The target was a DUF2314 domain-containing protein from Hymenobacter.

Target sequence: MLLLLPIGCGPTDPPLTQAPPAEAVAPAPAATPARAVRPVFDVPALARLNIDQLRTALGPVAGPDTEPTAAERKEGIVEWAKQFKHDTTTLRVSYDVNTRQVIDFFITSAHGRATNYGPWLQLAHISPQDPRWSIEPFAMPGRPGVYLGVRVAPK

Starting minibinder sequence: MKYDVIIAYQEGGKIHIEEVGPIEVDDLQEDDDDPPYIVFSESELSKFPDPLDLRQPAFLQYEDDDILIFLVRYKGRLYFIVLRKI

Predicted structure:
């Protein structure tokens, strides 16, 4: 069902449309390892590389290895990602298409959710207290305190 | 298959959710050796508000009986694309 009105005019009020609802992300708990976890990706070392060097160091991407087309770049695409998998750990690496510089990493596992994101940081060889890193756990939509992975970026 | 679709992204310590609505989506790409992924067609992309760059593969991040969640990065944000099975 569709209102067929080309209505740009709100009432006398400013342009109206309510913003989409926003949910507060639960405060991250202290990242405490419940079990000893051996690192799978040395993210601090990888962050020094551009994406092409990183791919050489890590081997084949997991899944299709793509780049934006010239047309997509012309439309304004400047960021892309490649995914790598070792054991059950997935590392998604975002990069600038033009400079090839790495922007950030997203670490997760085959199970895809956890109430404690600390083991993902350990798998990425990142201390949760390291001030050199911006560490952002990503909550499952609609379930605060349940995480789908953790984003890390150099400050 | 037909899904109720939302997009979500995290910014400023808050999750922002936007409802896209029902979309007919082609089947997932399922390879034995790789995680499942999706590449949206142009007609599917046209139904999303503010164009997410869904032309790159979106890899499955979570699945249960009710929902699928994919991840894509666009214009400095990580987006979750949630497909709720109808």
């Amino acid at each position: 069902m569709l209102l067929l009105l080309p209505i740009g005019c709100g009432p006398t009020d400013p342009p109206l449309t309510q913003a989409p609802p926003a949910e507060a992300v639960a405060p991250a708990p202290a990242a405490t390892p419940a079990r000893a976890v051996r690192p799978v990706f040395d993210v601090p070392a990888l962050a020094r590389l551009n994406i092409d060097q990183l791919r050489t160091a890590l081997g084949p991407v997991a899944g299709p290895d793509t780049e934006p087309t010239a047309a997509e770049r012309k439309e304004g695409i400047v960021e892309w990602a490649k995914q790598f998998k070792h054991d059950t750990t997935t590392l998604r690496v975002s990069y600038d298409v033009n400079t090839r510089q790495v922007i950030d990493f997203f670490i997760t596992s085959a199970h895809g959710r956890a109430t404690n994101y600390g083991p993902w940081l350990q798998l990425a060889h990142i201390s949760p207290q390291d001030p050199r890193w911006s560490i952002e756990p990503f909550a499952m939509p609609g379930r605060p305190g349940v995480y789908l992975g953790v984003r890390v970026a150099p400050k | 298959m037909k899904y109720d679709v939302i997009i979500a992204y995290q910014e400023g310590g808050k999750i922002h959710i936007e409802e896209v609505g029902p979309i007919e989506v082609d089947d997932l790409q399922e390879d034995d050796d790789d995680p499942p992924y999706i590449v949206f067609s142009e007609s599917e992309l046209s139904k999303f508000p503010d164009p997410l760059d869904l032309r790159q593969p979106a890899f499955l991040q979570y699945e249960d009986d009710d929902i699928l969640i994919f991840l894509v990065r666009y214009k400095g944000r990580l987006y979750f694309i949630v497909l709720r099975k109808i």

All structures and effects described here are model predictions, and none was tested experimentally.

## Step 1: F59Y

The model suggested that F59Y left affinity where it was, so the starting design remained the reference. In the binder's third strand, tyrosine lay against target P64 and Q83 as phenylalanine had, and added a hydrogen bond to the P64 backbone without evident benefit.

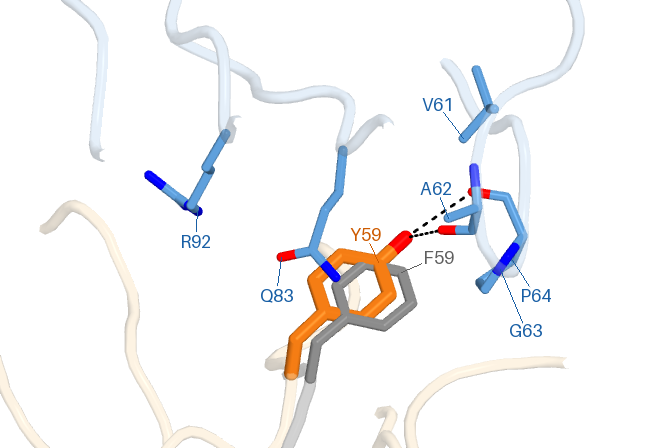
F59Y near target P64 and Q83, with the old side chain in gray, the new one in orange and target residues in blue. Here and below, any dashes link polar atoms that lie close in one sampled model; the text counts only contacts that most of the models share.

## Step 2: F59Y + F80K

The F59Y + F80K mutant looked like a large step backward in predicted binding and was discarded. Binder F80, in the fifth strand, had nestled among target F106, F138, P141 and L148. Lysine hydrogen-bonded to the target's A139 backbone but lost F106 and L148. Since F59Y alone had been neutral, the likely cause was exchanging an aromatic ring for a charge in this hydrophobic patch.

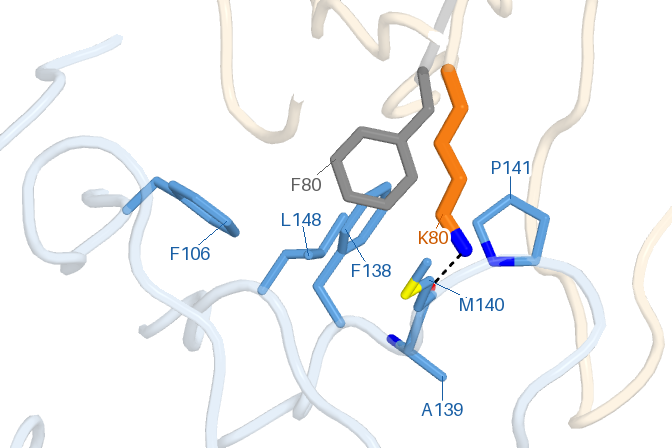
F80K with target F106, F138, A139, P141 and L148.

## Step 3: Q61N

Following Q61N, the complex showed improved predicted binding, and this design became the reference. The third-strand glutamine had only grazed target Q83, F106, T108 and G112. Asparagine, shorter by a methylene group, hydrogen-bonded to the backbone of target G112 and L148, suggesting that its amide sat at a more suitable depth.

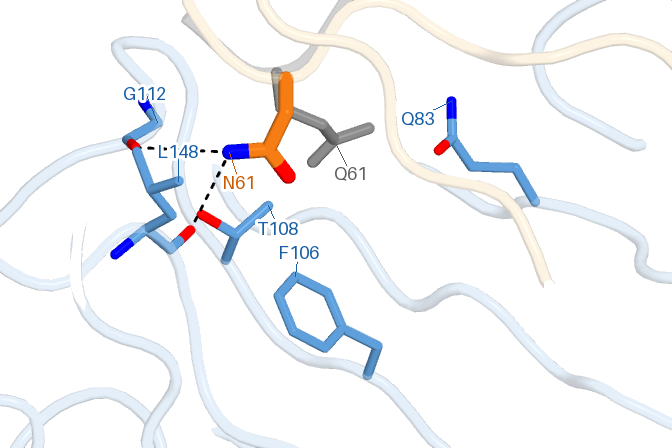
Q61N with target Q83, F106, T108, G112 and L148.

## Step 4: A8D

A8D yielded a binder predicted to grip the target less firmly than the reference, and was rejected. Position 8, in the first strand, still touched target P141, but nearby binder Q10 lost its hydrogen bond to the target's A139 backbone. A carboxylate was probably a poor neighbor for the nonpolar proline ring.

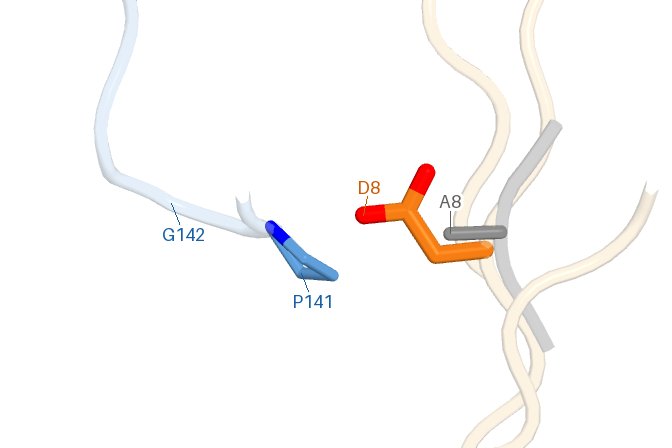
A8D beside target P141 and G142.

## Step 5: F59Q + L71F

With the reference as the baseline, F59Q + L71F sharply lowered predicted affinity and was not kept. Glutamine at binder position 59 formed hydrogen bonds to target Q83 and the A62 backbone, but gave up the ring's contact with G63 and P64. In the fourth strand, F71 met target R92 and F106 as leucine had. The binder shifted on the target, possibly because of the lost ring, the added bulk or both.

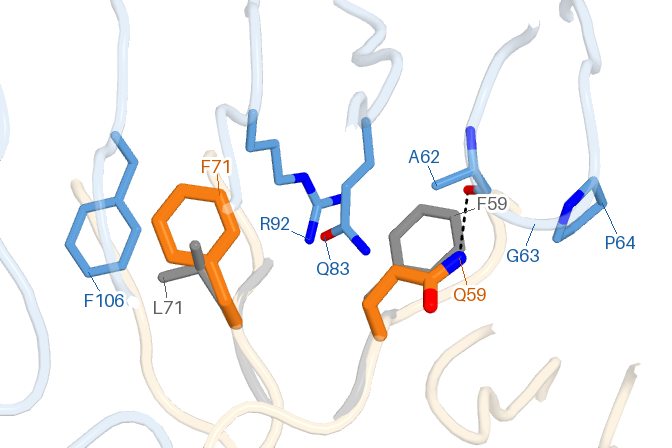
F59Q + L71F with target G63, P64, Q83, R92 and F106.

## Step 6: V72L + L78V

The model suggested that V72L + L78V left affinity lower than before, and the reference stood. Fourth-strand position 72 lost only a marginal contact with target R92. In the binder's fifth strand, valine at 78 retained target F106 and F138 but no longer reached R151, so the shorter side chain may have underfilled this site.

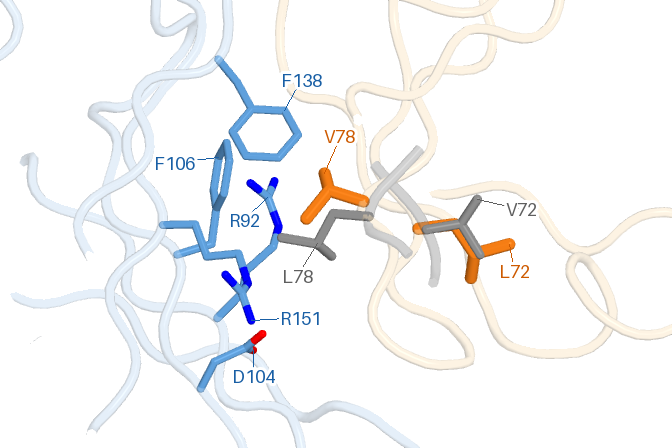
V72L + L78V with target R92, F106, F138 and R151.

## Step 7: E18N + P22I + L71S + L78I

The E18N + P22I + L71S + L78I mutant looked like an improvement in predicted binding and became the reference. Binder positions 18 and 22, in the second strand, made no lasting target contact before or after. Serine at 71 replaced leucine's contact with target R92 and F106 by a hydrogen bond to R92. Isoleucine at 78, unlike valine, preserved contact with target F106, F138 and R151. A polar partner for the arginine plausibly helped, although no substitution was tested alone.

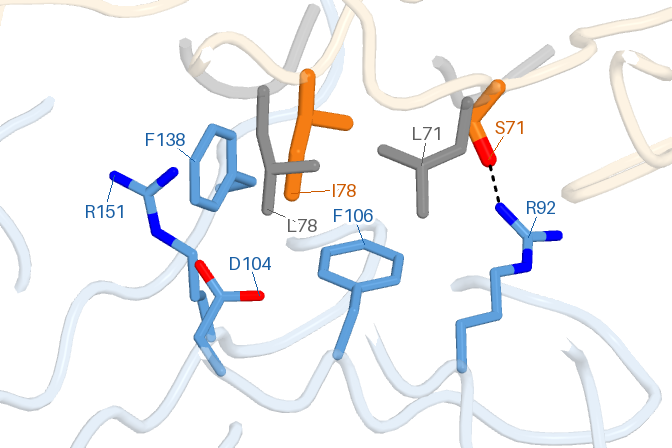
L71S and L78I with target R92, F106, F138 and R151.

## Step 8: P51D

Following P51D, predicted binding was essentially unchanged, and the reference was retained. Neither residue at this binder loop position engaged the target. Elsewhere, binder I15 gained contact with target P141, while binder N61 lost its hydrogen bond to the G112 backbone.

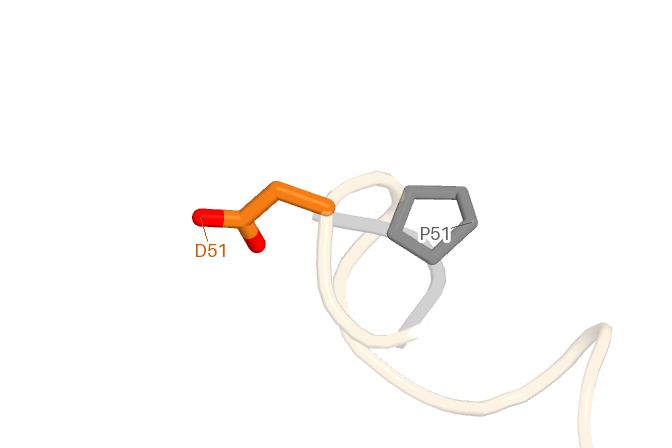
P51D, with the old binder overlaid on the new pose and no target residue close enough to draw.

## Step 9: G12D

G12D yielded a binder predicted to hold the target about as firmly as the reference, and was not adopted. This loop position stayed clear of the target. The bond from binder N61 to target G112 again disappeared without apparent cost, suggesting that it was dispensable.

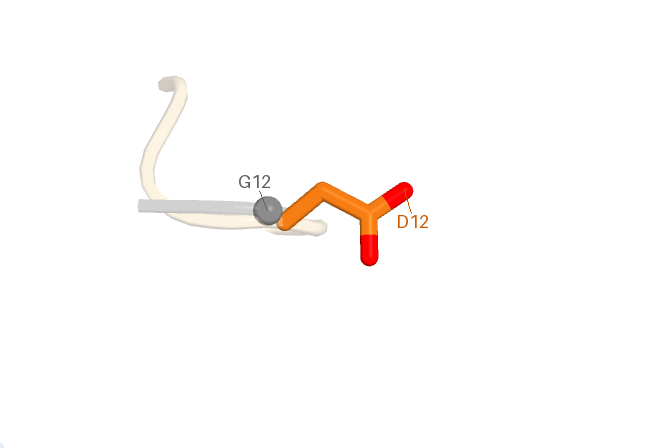
G12D, with no target residue close enough to draw.

## Step 10: A8G + Q56V + Y62S + S71P

Against the reference, A8G + Q56V + Y62S + S71P greatly lowered predicted affinity and was discarded. No reliable binding arrangement emerged, so only the former contacts could be read. Binder A8 had touched target P141, Q56 had rested on W80, Y62 had engaged R113 and M140, and S71 had bonded to R92. Losing these, or placing proline in a strand, could have been responsible.

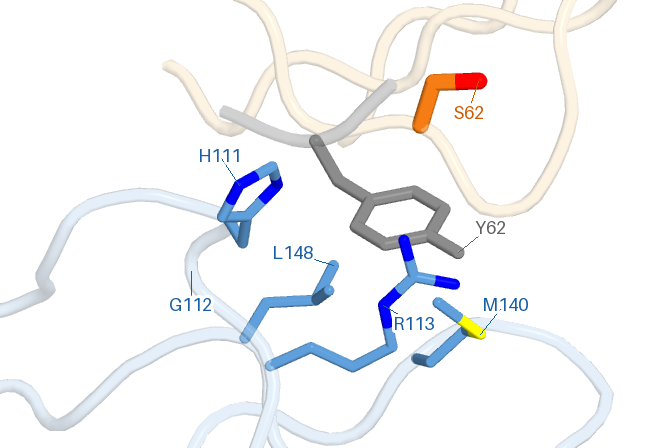
Y62S with target G112, R113, M140 and L148.

## Step 11: H16Y

The model suggested that H16Y left affinity about level, and the reference stayed. The second-strand histidine had made no stable target contact, and tyrosine merely brushed target A22, apparently too peripheral a contact to matter.

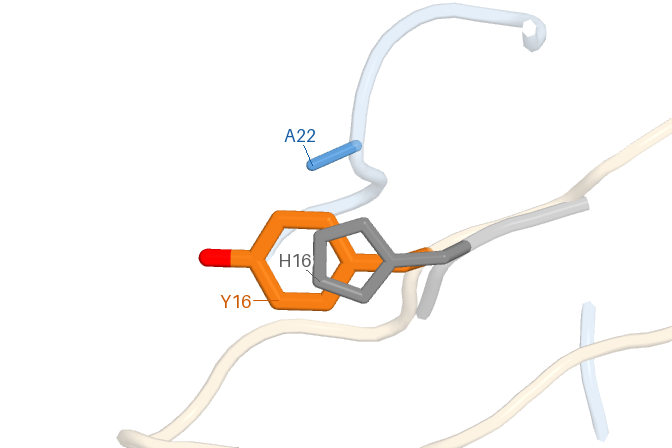
H16Y near target A22.

## Step 12: N61T + R73S

The N61T + R73S mutant appeared to be an advance in predicted binding and became the reference. Threonine gave up asparagine's hydrogen bonds to the target's G112 and L148 backbone, leaving only light contact. Fourth-strand R73 had formed salt bridges with target E79 and D104, but also lay near the positively charged R151. Serine instead hydrogen-bonded to target R92, and binder L52 settled against target E75, G76 and I77. Relief of repulsion and closer loop contact may have outweighed the lost bonds, though the two substitutions were not separated.

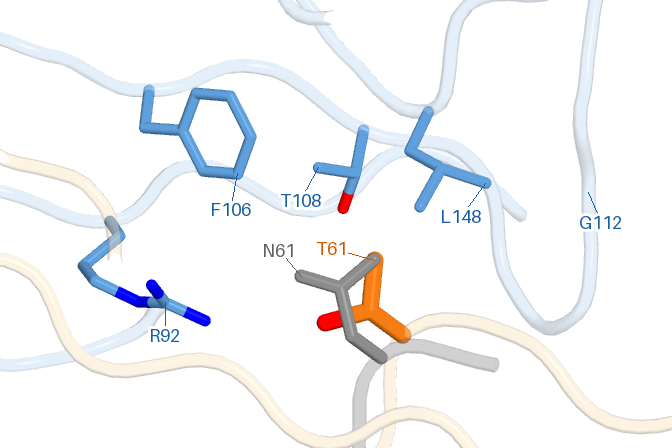
N61T with target R92, T108, G112 and L148.

## Step 13: K14R + Q56R + Y74W + F80W

Following K14R + Q56R + Y74W + F80W, predicted binding was severely impaired, and the design was rejected. Binder R14 only skimmed target E23 and A24. R56 stayed against target W80 but bonded to the backbone of E79 instead of A81. Fourth-strand Y74 had lain against target I77 and E79 and bonded to the V78 backbone, whereas tryptophan scarcely made contact. Binder W80 kept phenylalanine's partners. The loosening around target I77, which binder L52 also left, offered one possible explanation.

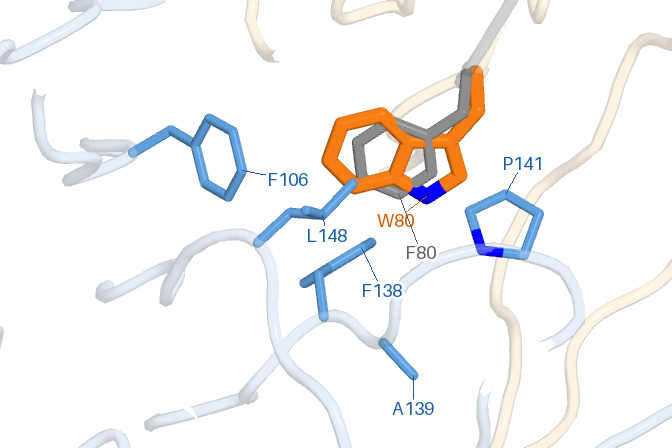
F80W with target F106, F138, P141 and L148.

## Step 14: K14F + D34E + E63D + F80W

K14F + D34E + E63D + F80W yielded a binder predicted to grip far less firmly, and was also dropped. The model could not place it reliably on the target. Binder K14 and E63 had lacked stable contacts, while loop residue D34 had touched target A62 and G63. The recurrence of F80W hinted that tryptophan was too large for the hydrophobic patch, but it was never tested alone.

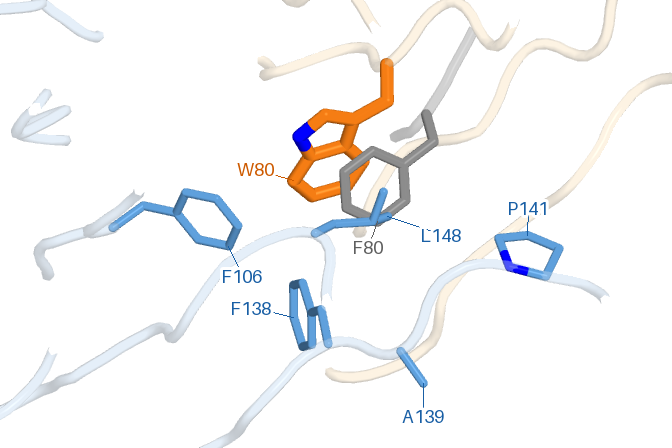
F80W with target F106, F138, A139, P141 and L148.

## Step 15: P51D

With the current reference as the baseline, P51D lowered predicted affinity and was not kept. Position 51 still made no target contact, but neighboring binder L52 left target E75, G76 and I77, and binder D53 approached the like-charged E75. Proline may have supported the loop arrangement gained in step 12, which would explain why its removal had been harmless earlier.

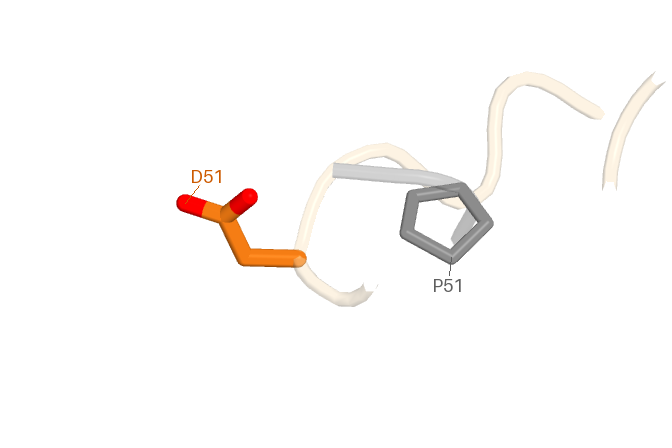
P51D, with the old binder superimposed on the new pose and no target residue within drawing range.

## Step 16: A8N + R55M + L60I + E63V

The model suggested that A8N + R55M + L60I + E63V left affinity far lower, and the reference stood. Binder loop residue R55 had formed a salt bridge with target E75 and lain against E72, I77 and W80; methionine kept none of this. The binder docked differently, with N8 leaving target P141 for R92 and F138, while positions 60 and 63 made little or no contact. Loss of the arginine was a plausible but unisolated cause.

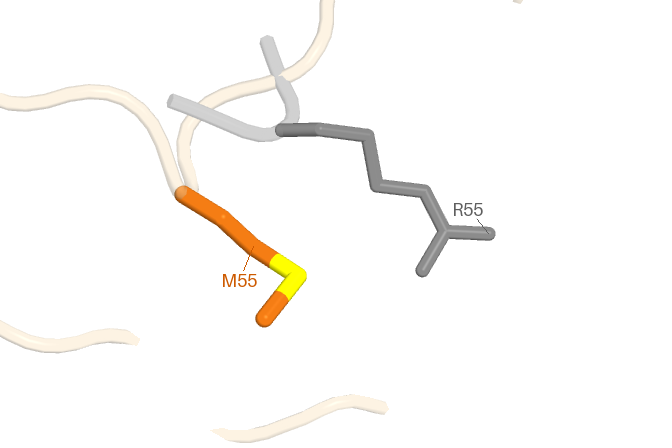
R55M, with the old binder overlaid on the new pose and no target residue near enough to draw.

## Step 17: P36E

The P36E mutant looked like a major setback in predicted binding and was discarded. The loop proline had made no lasting target contact. Glutamate formed a salt bridge with target K85, but in a different binding arrangement. Proline may have shaped the loop that presented binder D34, P35 and Y37 to target residues 62–64.

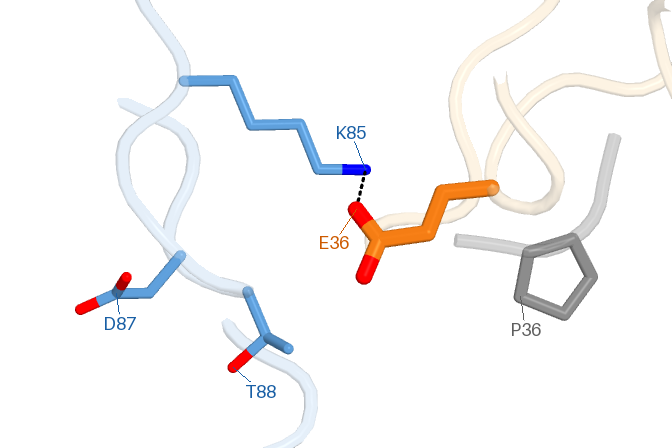
P36E with target K85, D87 and T88, and the old binder overlaid on the new pose.

## Step 18: A8K + Q56I + I67L + K75R

Following A8K + Q56I + I67L + K75R, the complex showed impaired predicted binding, and the substitutions were rejected. Binder K8 still touched target P141. I56 met target I77 but lost W80 and the hydrogen bond to the A81 backbone, while fourth-strand L67 lost target L2. Loop residue R75 kept its backbone bond to target E79 but no longer rested against V78 and E79. Several small losses may have accumulated.

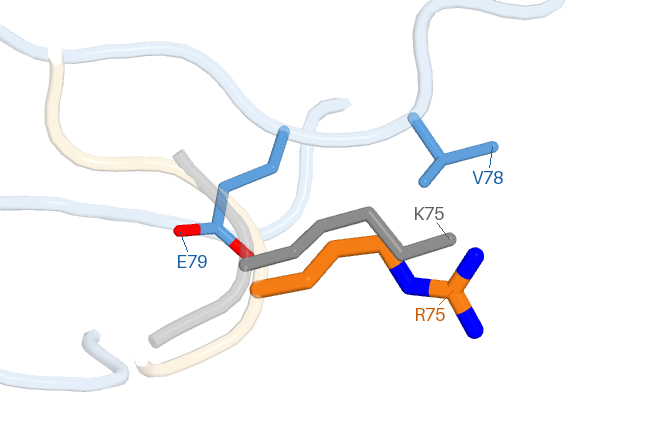
K75R with target V78 and E79.

## What the predictions favored

The best design came from step 12, carried E18N + P22I + Q61T + L71S + R73S + L78I, and was predicted to bind far better than the start.

Final sequence: MKYDVIIAYQEGGKIHINEVGIIEVDDLQEDDDDPPYIVFSESELSKFPDPLDLRQPAFLTYEDDDILIFSVSYKGRIYFIVLRKI

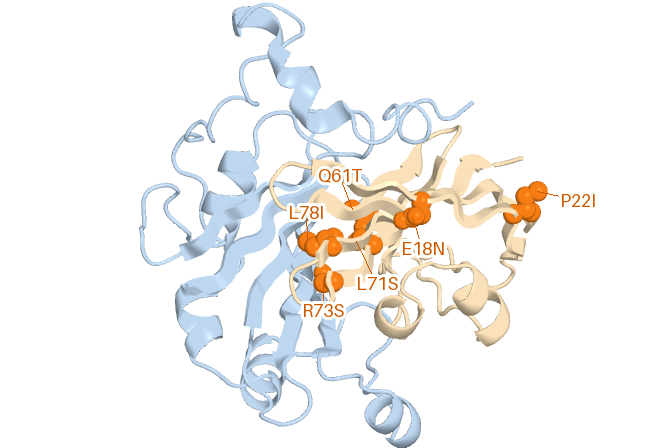
The final complex, with the target in pale blue, the binder in pale orange and side chains that differ from the start as orange spheres.

The predictions favored hydrophobic residues against the target's F106, F138, M140, P141 and L148 patch: phenylalanine at binder position 80, isoleucine or leucine at 78, and a small alanine at 8, with I69 and Y62 alongside. Opposite target R92, the best design used small, neutral hydrogen-bonding residues at 71 and 73, with a compact polar residue at 61, although the serines arrived only in combination with other substitutions.

Around target E72–A81, the favored arrangement retained binder L52, the R55 salt bridge, and the contacts and hydrogen bonds of Q56, Y74 and K75. Either phenylalanine or tyrosine at binder 59 suited target P64. The predictions argued against charge at binder positions 8 and 80, more tentatively against tryptophan at 80 and valine at 78, and against replacing binder P36 or P51 with acidic residues, even though neither proline made steady contact with the target.